The target is a cupin domain-containing protein from Gammaproteobacteria, possibly one domain of a longer chain. The binder is a 69-residue minibinder that meets it with two helices and the tail of its chain.

Target sequence: MPVKHIFSFDSLQNQAGQSVTAPAEVMLGGNPVTTDWPAFDSADGRVSIGIWESEEYHKIKQHPNEMEYCYILEGTVRISDKEGNSQEFSQGQAFIVQPGFDGVWESLGKVRKHYIICQCN

Starting binder: SPMTETDMEYRMLKGQIEGVESLVAEVEDEAARARAEGNGPASPYLEALIARLRVILYGLRRELRPYQQ

Predicted complex (target, then binder):
Amino acid sequence: MPVKHIFSFDSLQNQAGQSVTAPAEVMLGGNPVTTDWPAFDSADGRVSIGIWESEEYHKIKQHPNEMEYCYILEGTVRISDKEGNSQEFSQGQAFIVQPGFDGVWESLGKVRKHYIICQCN
Amino acid sequence: SPMTETDMEYRMLKGQIEGVESLVAEVEDEAARARAEGNGPASPYLEALIARLRVILYGLRRELRPYQQ
């Protein structure tokens, strides 16, 4: 029997994901259609956890009141702020987008990640 | 590129969230002022209103979430 109150991400990998088209106003390049596999959404709407995947995908990313934990399962992401600073993260690396972030997300080819998004206000 | 149905939904959700956040802040300020003046708990009406507005806000934030990735 499964462990009480435990949900395994393995159960997601055999499911079709949910297609999400990013709004045109935030798109900077690439394919705006991404795929989402939600794993958990808290009843109060503050916490979302899942798997996300994109092809080449460049967008304005704004998290005024949310933190996001990203663990890269596949591919490379470049994150840039408005000051011109950038960092890249590849398979096996993790990073946190802190509240107040306003910048650019670039999936450099196919990217797959685990995410946790938390409302912080 | 032309405005899509997705773009309209995104803008609508952001506007609705901003509006509800503003209203929550106003009611929270009134509740805080009442506590300071009476040195006791806020009005049950104000607390119930805040709770209901937050439920609405949480639903809207959940709908916006896919567009934040």

On the target, the binder's first helix lies against a stretch from Val20 to Val26. The second helix and tail reach the loop around Asp44 and Arg46, the segment around Lys59, and strands carrying Trp52, Tyr115, Ile117 and Gln119. Every structure and binding outcome here is a prediction, with no measured affinity behind it.

## Round 1: T6S

T6S, in the binder's first helix, is predicted to boost binding. Threonine rests against the target's Pro23, whereas serine hydrogen-bonds to the backbone of the target's Thr21. Losing a methyl group may let the hydroxyl settle there. Contacts also change farther away, including a new hydrogen bond from binder Glu21 to target Asn65, so the gain may not be purely local. T6S enters the running best.

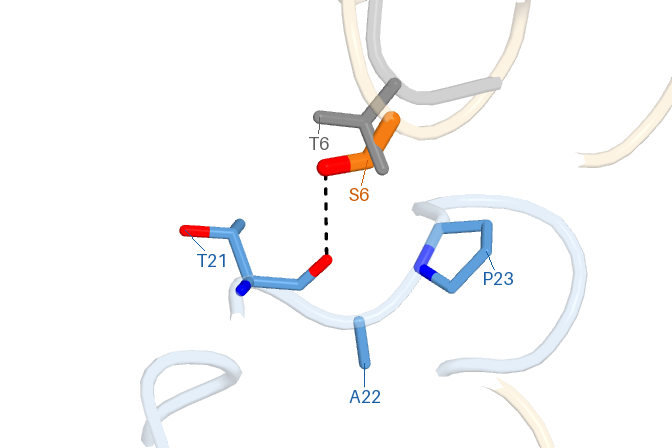
T6S beside target Thr21, Ala22 and Pro23, with the old side chain in gray, the new one in orange and target residues in blue. The close-ups each come from a single predicted structure, whose polar contacts are dashed; the text follows the consensus of the predictions, so the two can differ.

## Round 2: Y10F

With Y10F, also in the first helix, the modelled interaction is about as strong as in the running best. Phenylalanine covers the target's Pro23, Glu25 and Val26 just as tyrosine does, which suggests that the ring matters and the hydroxyl is dispensable. The running best keeps tyrosine.

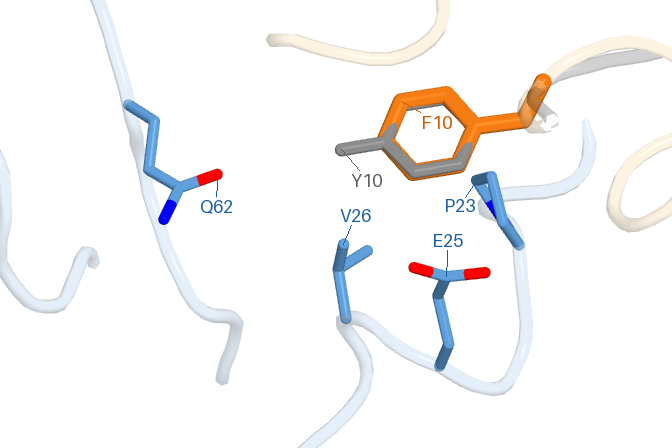
Y10F with target Pro23, Glu25, Val26 and Gln62.

## Round 3: Q68R

Q68R, at the end of the second helix, makes the modelled interaction far weaker. The binder's Gln68 hydrogen-bonds through its backbone to the target's Lys59 and Lys61. Arginine gives up those bonds for a salt bridge to target Glu66 and contact with target Ile117. The charge pair looks attractive, but it apparently cannot repay the loss of backbone anchoring. Glutamine stays.

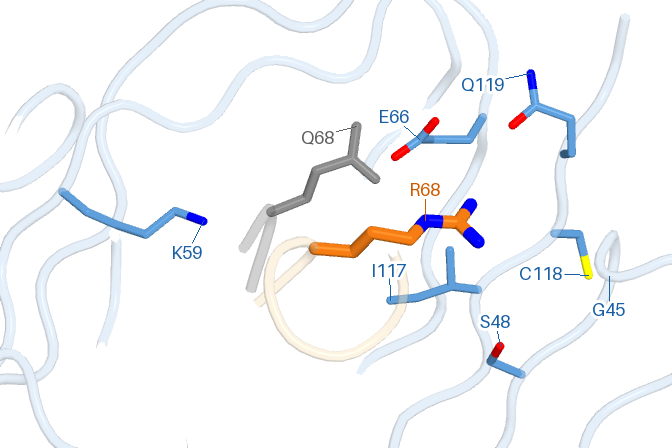
Q68R with target Lys59, Glu66, Ile117 and nearby residues.

## Round 4: Q69A

Trimming the binder's last residue with Q69A is predicted to diminish binding sharply. Glutamine lies against the target's Trp52, Tyr115 and Ile117, while its backbone hydrogen-bonds to target Tyr57 and Lys59. Alanine retains the backbone bonds, but of that hydrophobic cluster it reaches only Trp52. The missing side-chain packing is the likely cost, and the mutation is dropped.

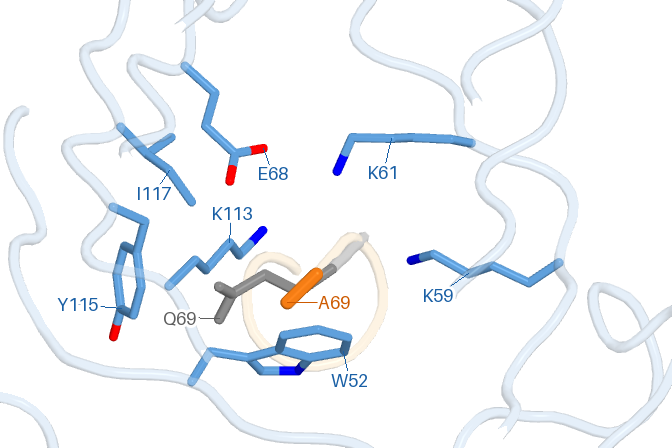
Q69A with target Trp52, Lys59, Tyr115, Ile117 and their neighbours.

## Round 5: D7L

The modelled interaction gets weaker with D7L, in the first helix. Binder Asp7 touches the target's Pro23 and Ala24 and hydrogen-bonds to the backbone of Ala24 and Glu25. Leucine keeps only the Pro23 contact. It removes a negative charge from beside the target's Glu25, but its side chain cannot form hydrogen bonds, and those seem to be worth more. Aspartate remains.

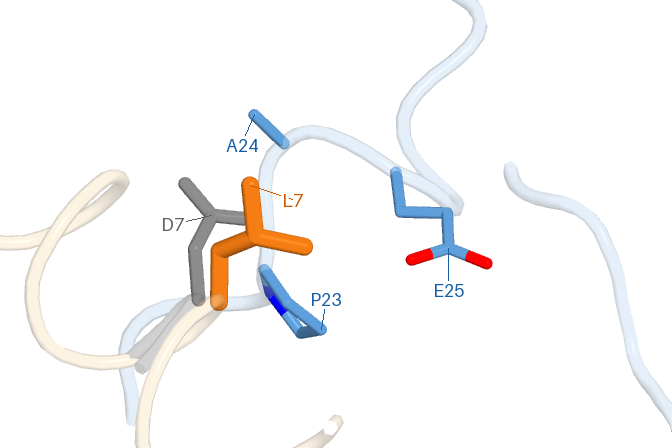
D7L next to target Pro23, Ala24 and Glu25.

## Round 6: R61I

R61I, in the second helix, is predicted to diminish binding. The binder's arginine lies along target Asn65 and Gln119, hydrogen-bonding to Gln119 and to the backbone of target Asn121. Isoleucine merely touches Gln119. A short, nonpolar side chain probably lacks the reach and the hydrogen-bond donors that this polar patch favors, so the running best is unchanged.

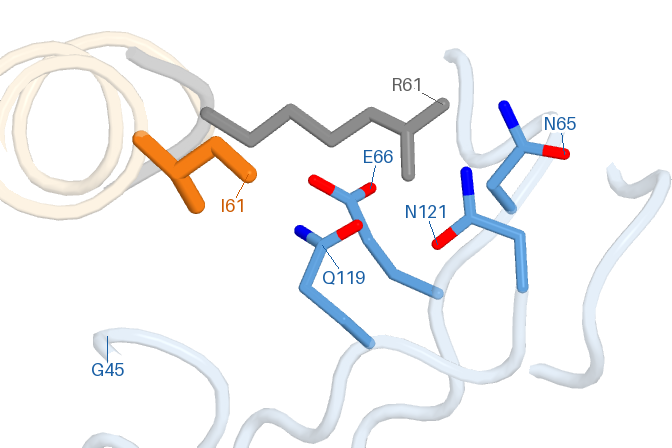
R61I with target Asn65, Gln119, Asn121 and surrounding residues.

## Round 7: Q69S

Q69S, at the binder's tip, leaves the modelled interaction much weaker. The variant has no reliable bound structure, so its contacts cannot be compared with those of glutamine. Serine, like alanine, is presumably too short to span the target's Trp52, Tyr115 and Ile117, and being polar does not rescue it. It is not carried forward.

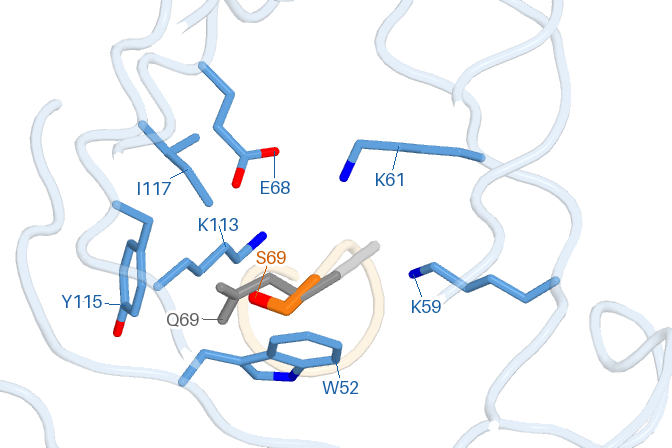
Q69S with target Trp52, Tyr115, Ile117 and neighbouring residues.

## Round 8: Y58F

Predicted binding holds steady with Y58F, in the second helix. Both rings sit against the target's Arg46 and Gln119. A hydrogen bond from the binder's backbone at this position to Gln119 disappears, while binder Gln68 gains one to target Glu66. The hydroxyl again looks optional, but removing it brings no advantage, and tyrosine stays.

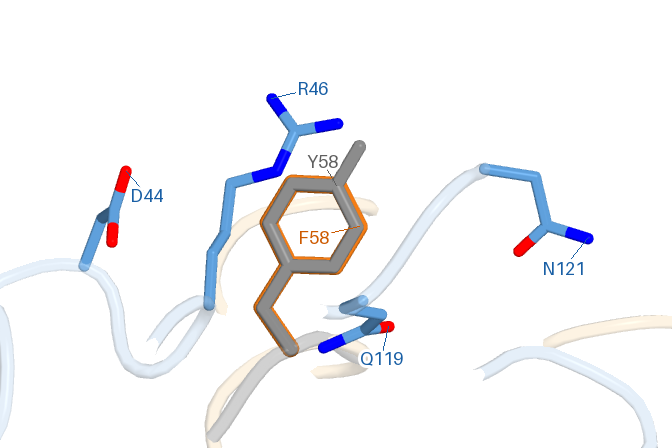
Y58F with target Asp44, Arg46, Gln119 and Asn121.

## Round 9: Y10T

Y10T makes the modelled interaction weaker than in the running best. Where the binder's tyrosine spreads across target Pro23, Glu25 and Val26, threonine reaches Pro23 alone. Since phenylalanine keeps that whole footprint without penalty, the loss probably comes from giving up a broad hydrophobic ring. Threonine is set aside.

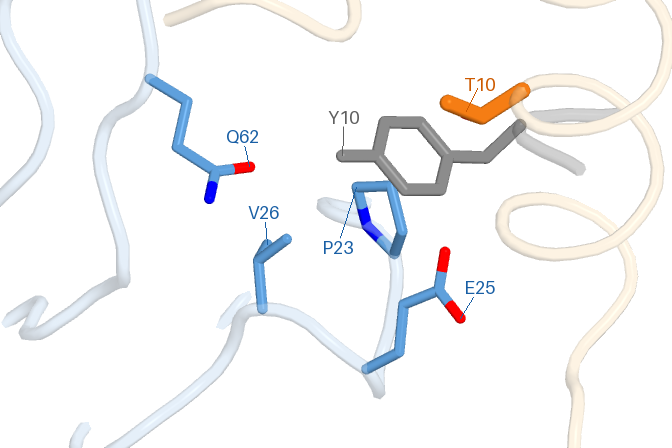
Y10T alongside target Pro23, Glu25, Val26 and Gln62.

## Round 10: D7W

A large drop in predicted binding follows D7W, and the variant cannot be placed on the target with confidence. The binder's aspartate nestles close to the backbone of target Ala24 and Glu25. Tryptophan is much bulkier and, like leucine, cannot accept the same hydrogen bonds. Crowding and lost bonds are plausible causes, though neither can be confirmed. Asp7 is kept.

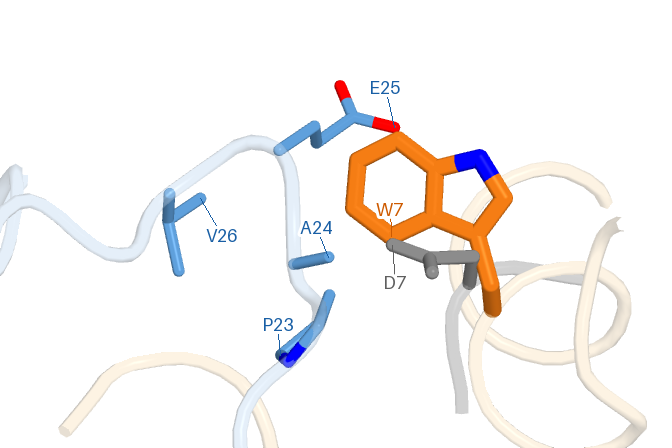
D7W laid onto the earlier design's pose, with target Pro23, Ala24, Glu25 and Val26.

## Round 11: R62E

Reversing a charge in the second helix with R62E is predicted to diminish binding greatly. The binder's Arg62 rests on the target's Gly45. Glutamate loses that contact and brings a negative charge close to target Asp41. Repulsion is the likely problem, and a new salt bridge from binder Arg65 to the same aspartate does not make up for it. The running best retains arginine.

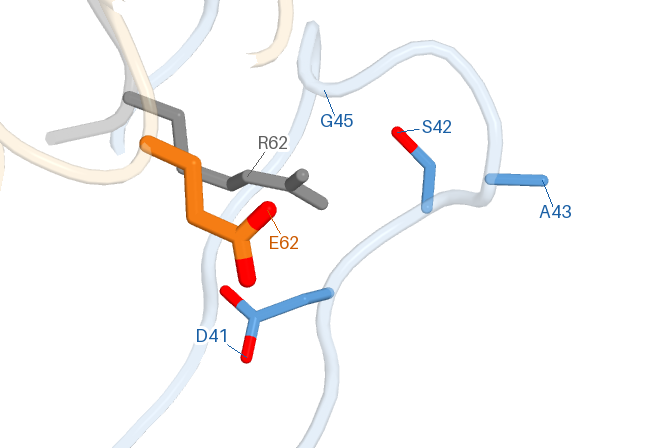
R62E near target Asp41, Ser42, Ala43 and Gly45.

## Round 12: Q69M

Q69M leaves the modelled interaction essentially unchanged. Methionine packs against the target's Trp52, Tyr115 and Ile117 as glutamine does, keeping the backbone hydrogen bond to target Tyr57 though not the one to Lys59. Taken with alanine and serine, this suggests that length counts for more than polarity at the binder's tip. With nothing gained, glutamine stays.

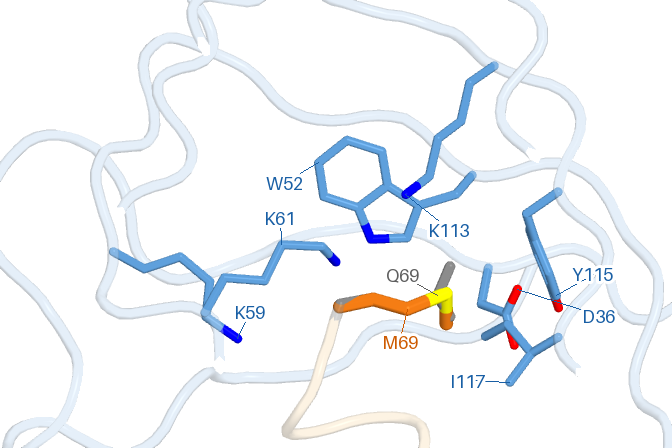
Q69M with target Trp52, Lys59, Tyr115, Ile117 and others close by.

## Round 13: Y58K

With Y58K, the modelled interaction gets far weaker. The binder's tyrosine lies against target Arg46 and Gln119, but lysine leaves both for the target's Ala43, Asp44 and Gly45, hydrogen-bonding to the Ala43 backbone. Binder Arg54 and Arg61 also end up near the like-charged Arg46. Given that phenylalanine is tolerated, a neutral ring seems to suit this spot much better than another positive charge. Lysine is discarded.

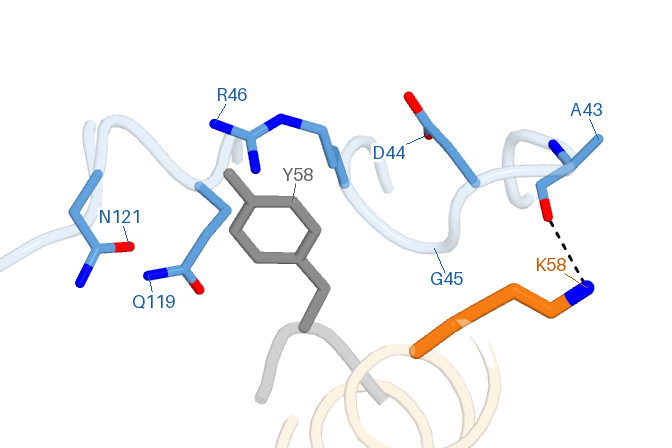
Y58K with the target loop from Ala43 to Arg46, plus Gln119 and Asn121.

## Round 14: Y67W

Y67W, near the end of the second helix, is predicted to diminish binding severely, and no dependable bound arrangement emerges. The binder's Tyr67 packs against target Val20 and Pro23, with a backbone hydrogen bond to target Lys59. Tryptophan's larger ring system may not fit without dislodging the end of the chain, although that remains an inference. Tyrosine is retained.

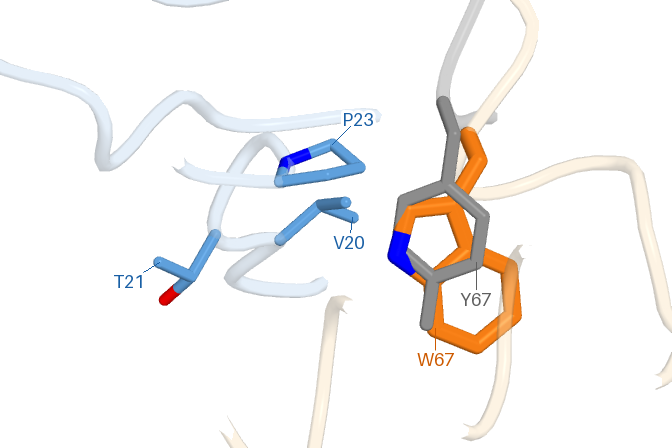
Y67W beside target Val20, Thr21 and Pro23.

## Round 15: V55P

The modelled interaction gets stronger with V55P, in the second helix. Neither valine nor proline makes lasting contact with the target, so direct contacts do not explain the gain.

Farther along the helix, binder Arg65 trades hydrogen bonds to the target's Gly45 backbone and Ser48 for a salt bridge to Asp36, a hydrogen bond to Tyr115 and packing against Ser48. Proline often bends a helix and might reposition this end of the binder. V55P joins T6S in the running best.

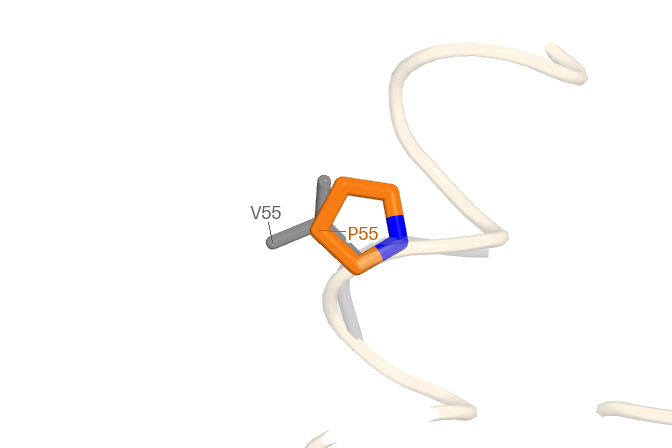
V55P, with no target residue close enough to be drawn.

## Round 16: Y10H

Y10H is predicted to diminish binding substantially. Histidine keeps tyrosine's contact with the target's Pro23 but loses Glu25 and Val26. The whole binder shifts, and its Tyr58 comes away from target Arg46. Aromaticity alone appears insufficient, since this smaller, more polar ring cannot stand in for tyrosine as phenylalanine does. The mutation is left out.

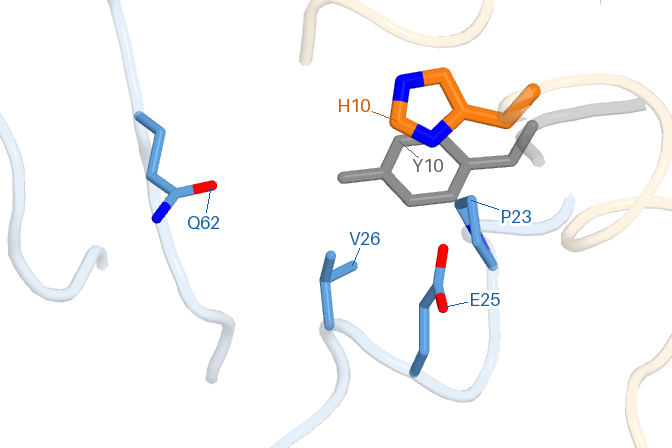
Y10H with target Pro23, Glu25, Val26 and Gln62.

## What this target wants

The best design overall carries T6S and V55P. Its interface is modelled with confidence, and its predicted binding is far stronger than that of the starting design.

Final binder: SPMTESDMEYRMLKGQIEGVESLVAEVEDEAARARAEGNGPASPYLEALIARLRPILYGLRRELRPYQQ

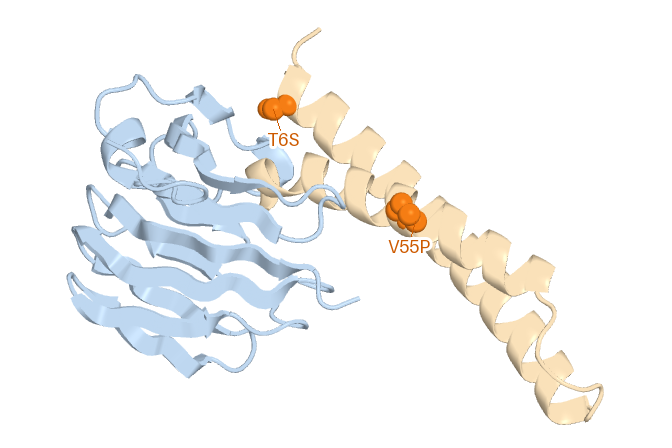
The final complex, with the target in pale blue, the binder in pale orange and the side chains that differ from the start as orange spheres.

In the binder's first helix, the predictions favor small polar residues that bond to the target's backbone: Ser6 for Thr21 and Asp7 for Ala24. Position 10 does best with tyrosine or phenylalanine covering target Pro23, Glu25 and Val26. Binder Arg11 adds a salt bridge to Glu25, though it was never varied.

In the second helix, they favor tyrosine or phenylalanine at position 58, against target Arg46 and Gln119, and the reach of Arg61 toward target Asn65, Gln119 and Asn121. Binder Arg62 and the unvaried Arg65 pair with target Asp41 and Asp36 in the final model. Proline at position 55 appears to help indirectly.

At the end of the chain, the predictions favor Tyr67 and Gln68, whose backbone is anchored to the target's Lys59 region. The last residue should be long, like glutamine or methionine, to reach target Trp52, Tyr115 and Ile117.

They argue against hydrophobic replacements at binder positions 7 and 61, smaller polar residues at 10, lysine at 58, negative charge at 62, tryptophan at 67, arginine at 68 and short side chains at 69.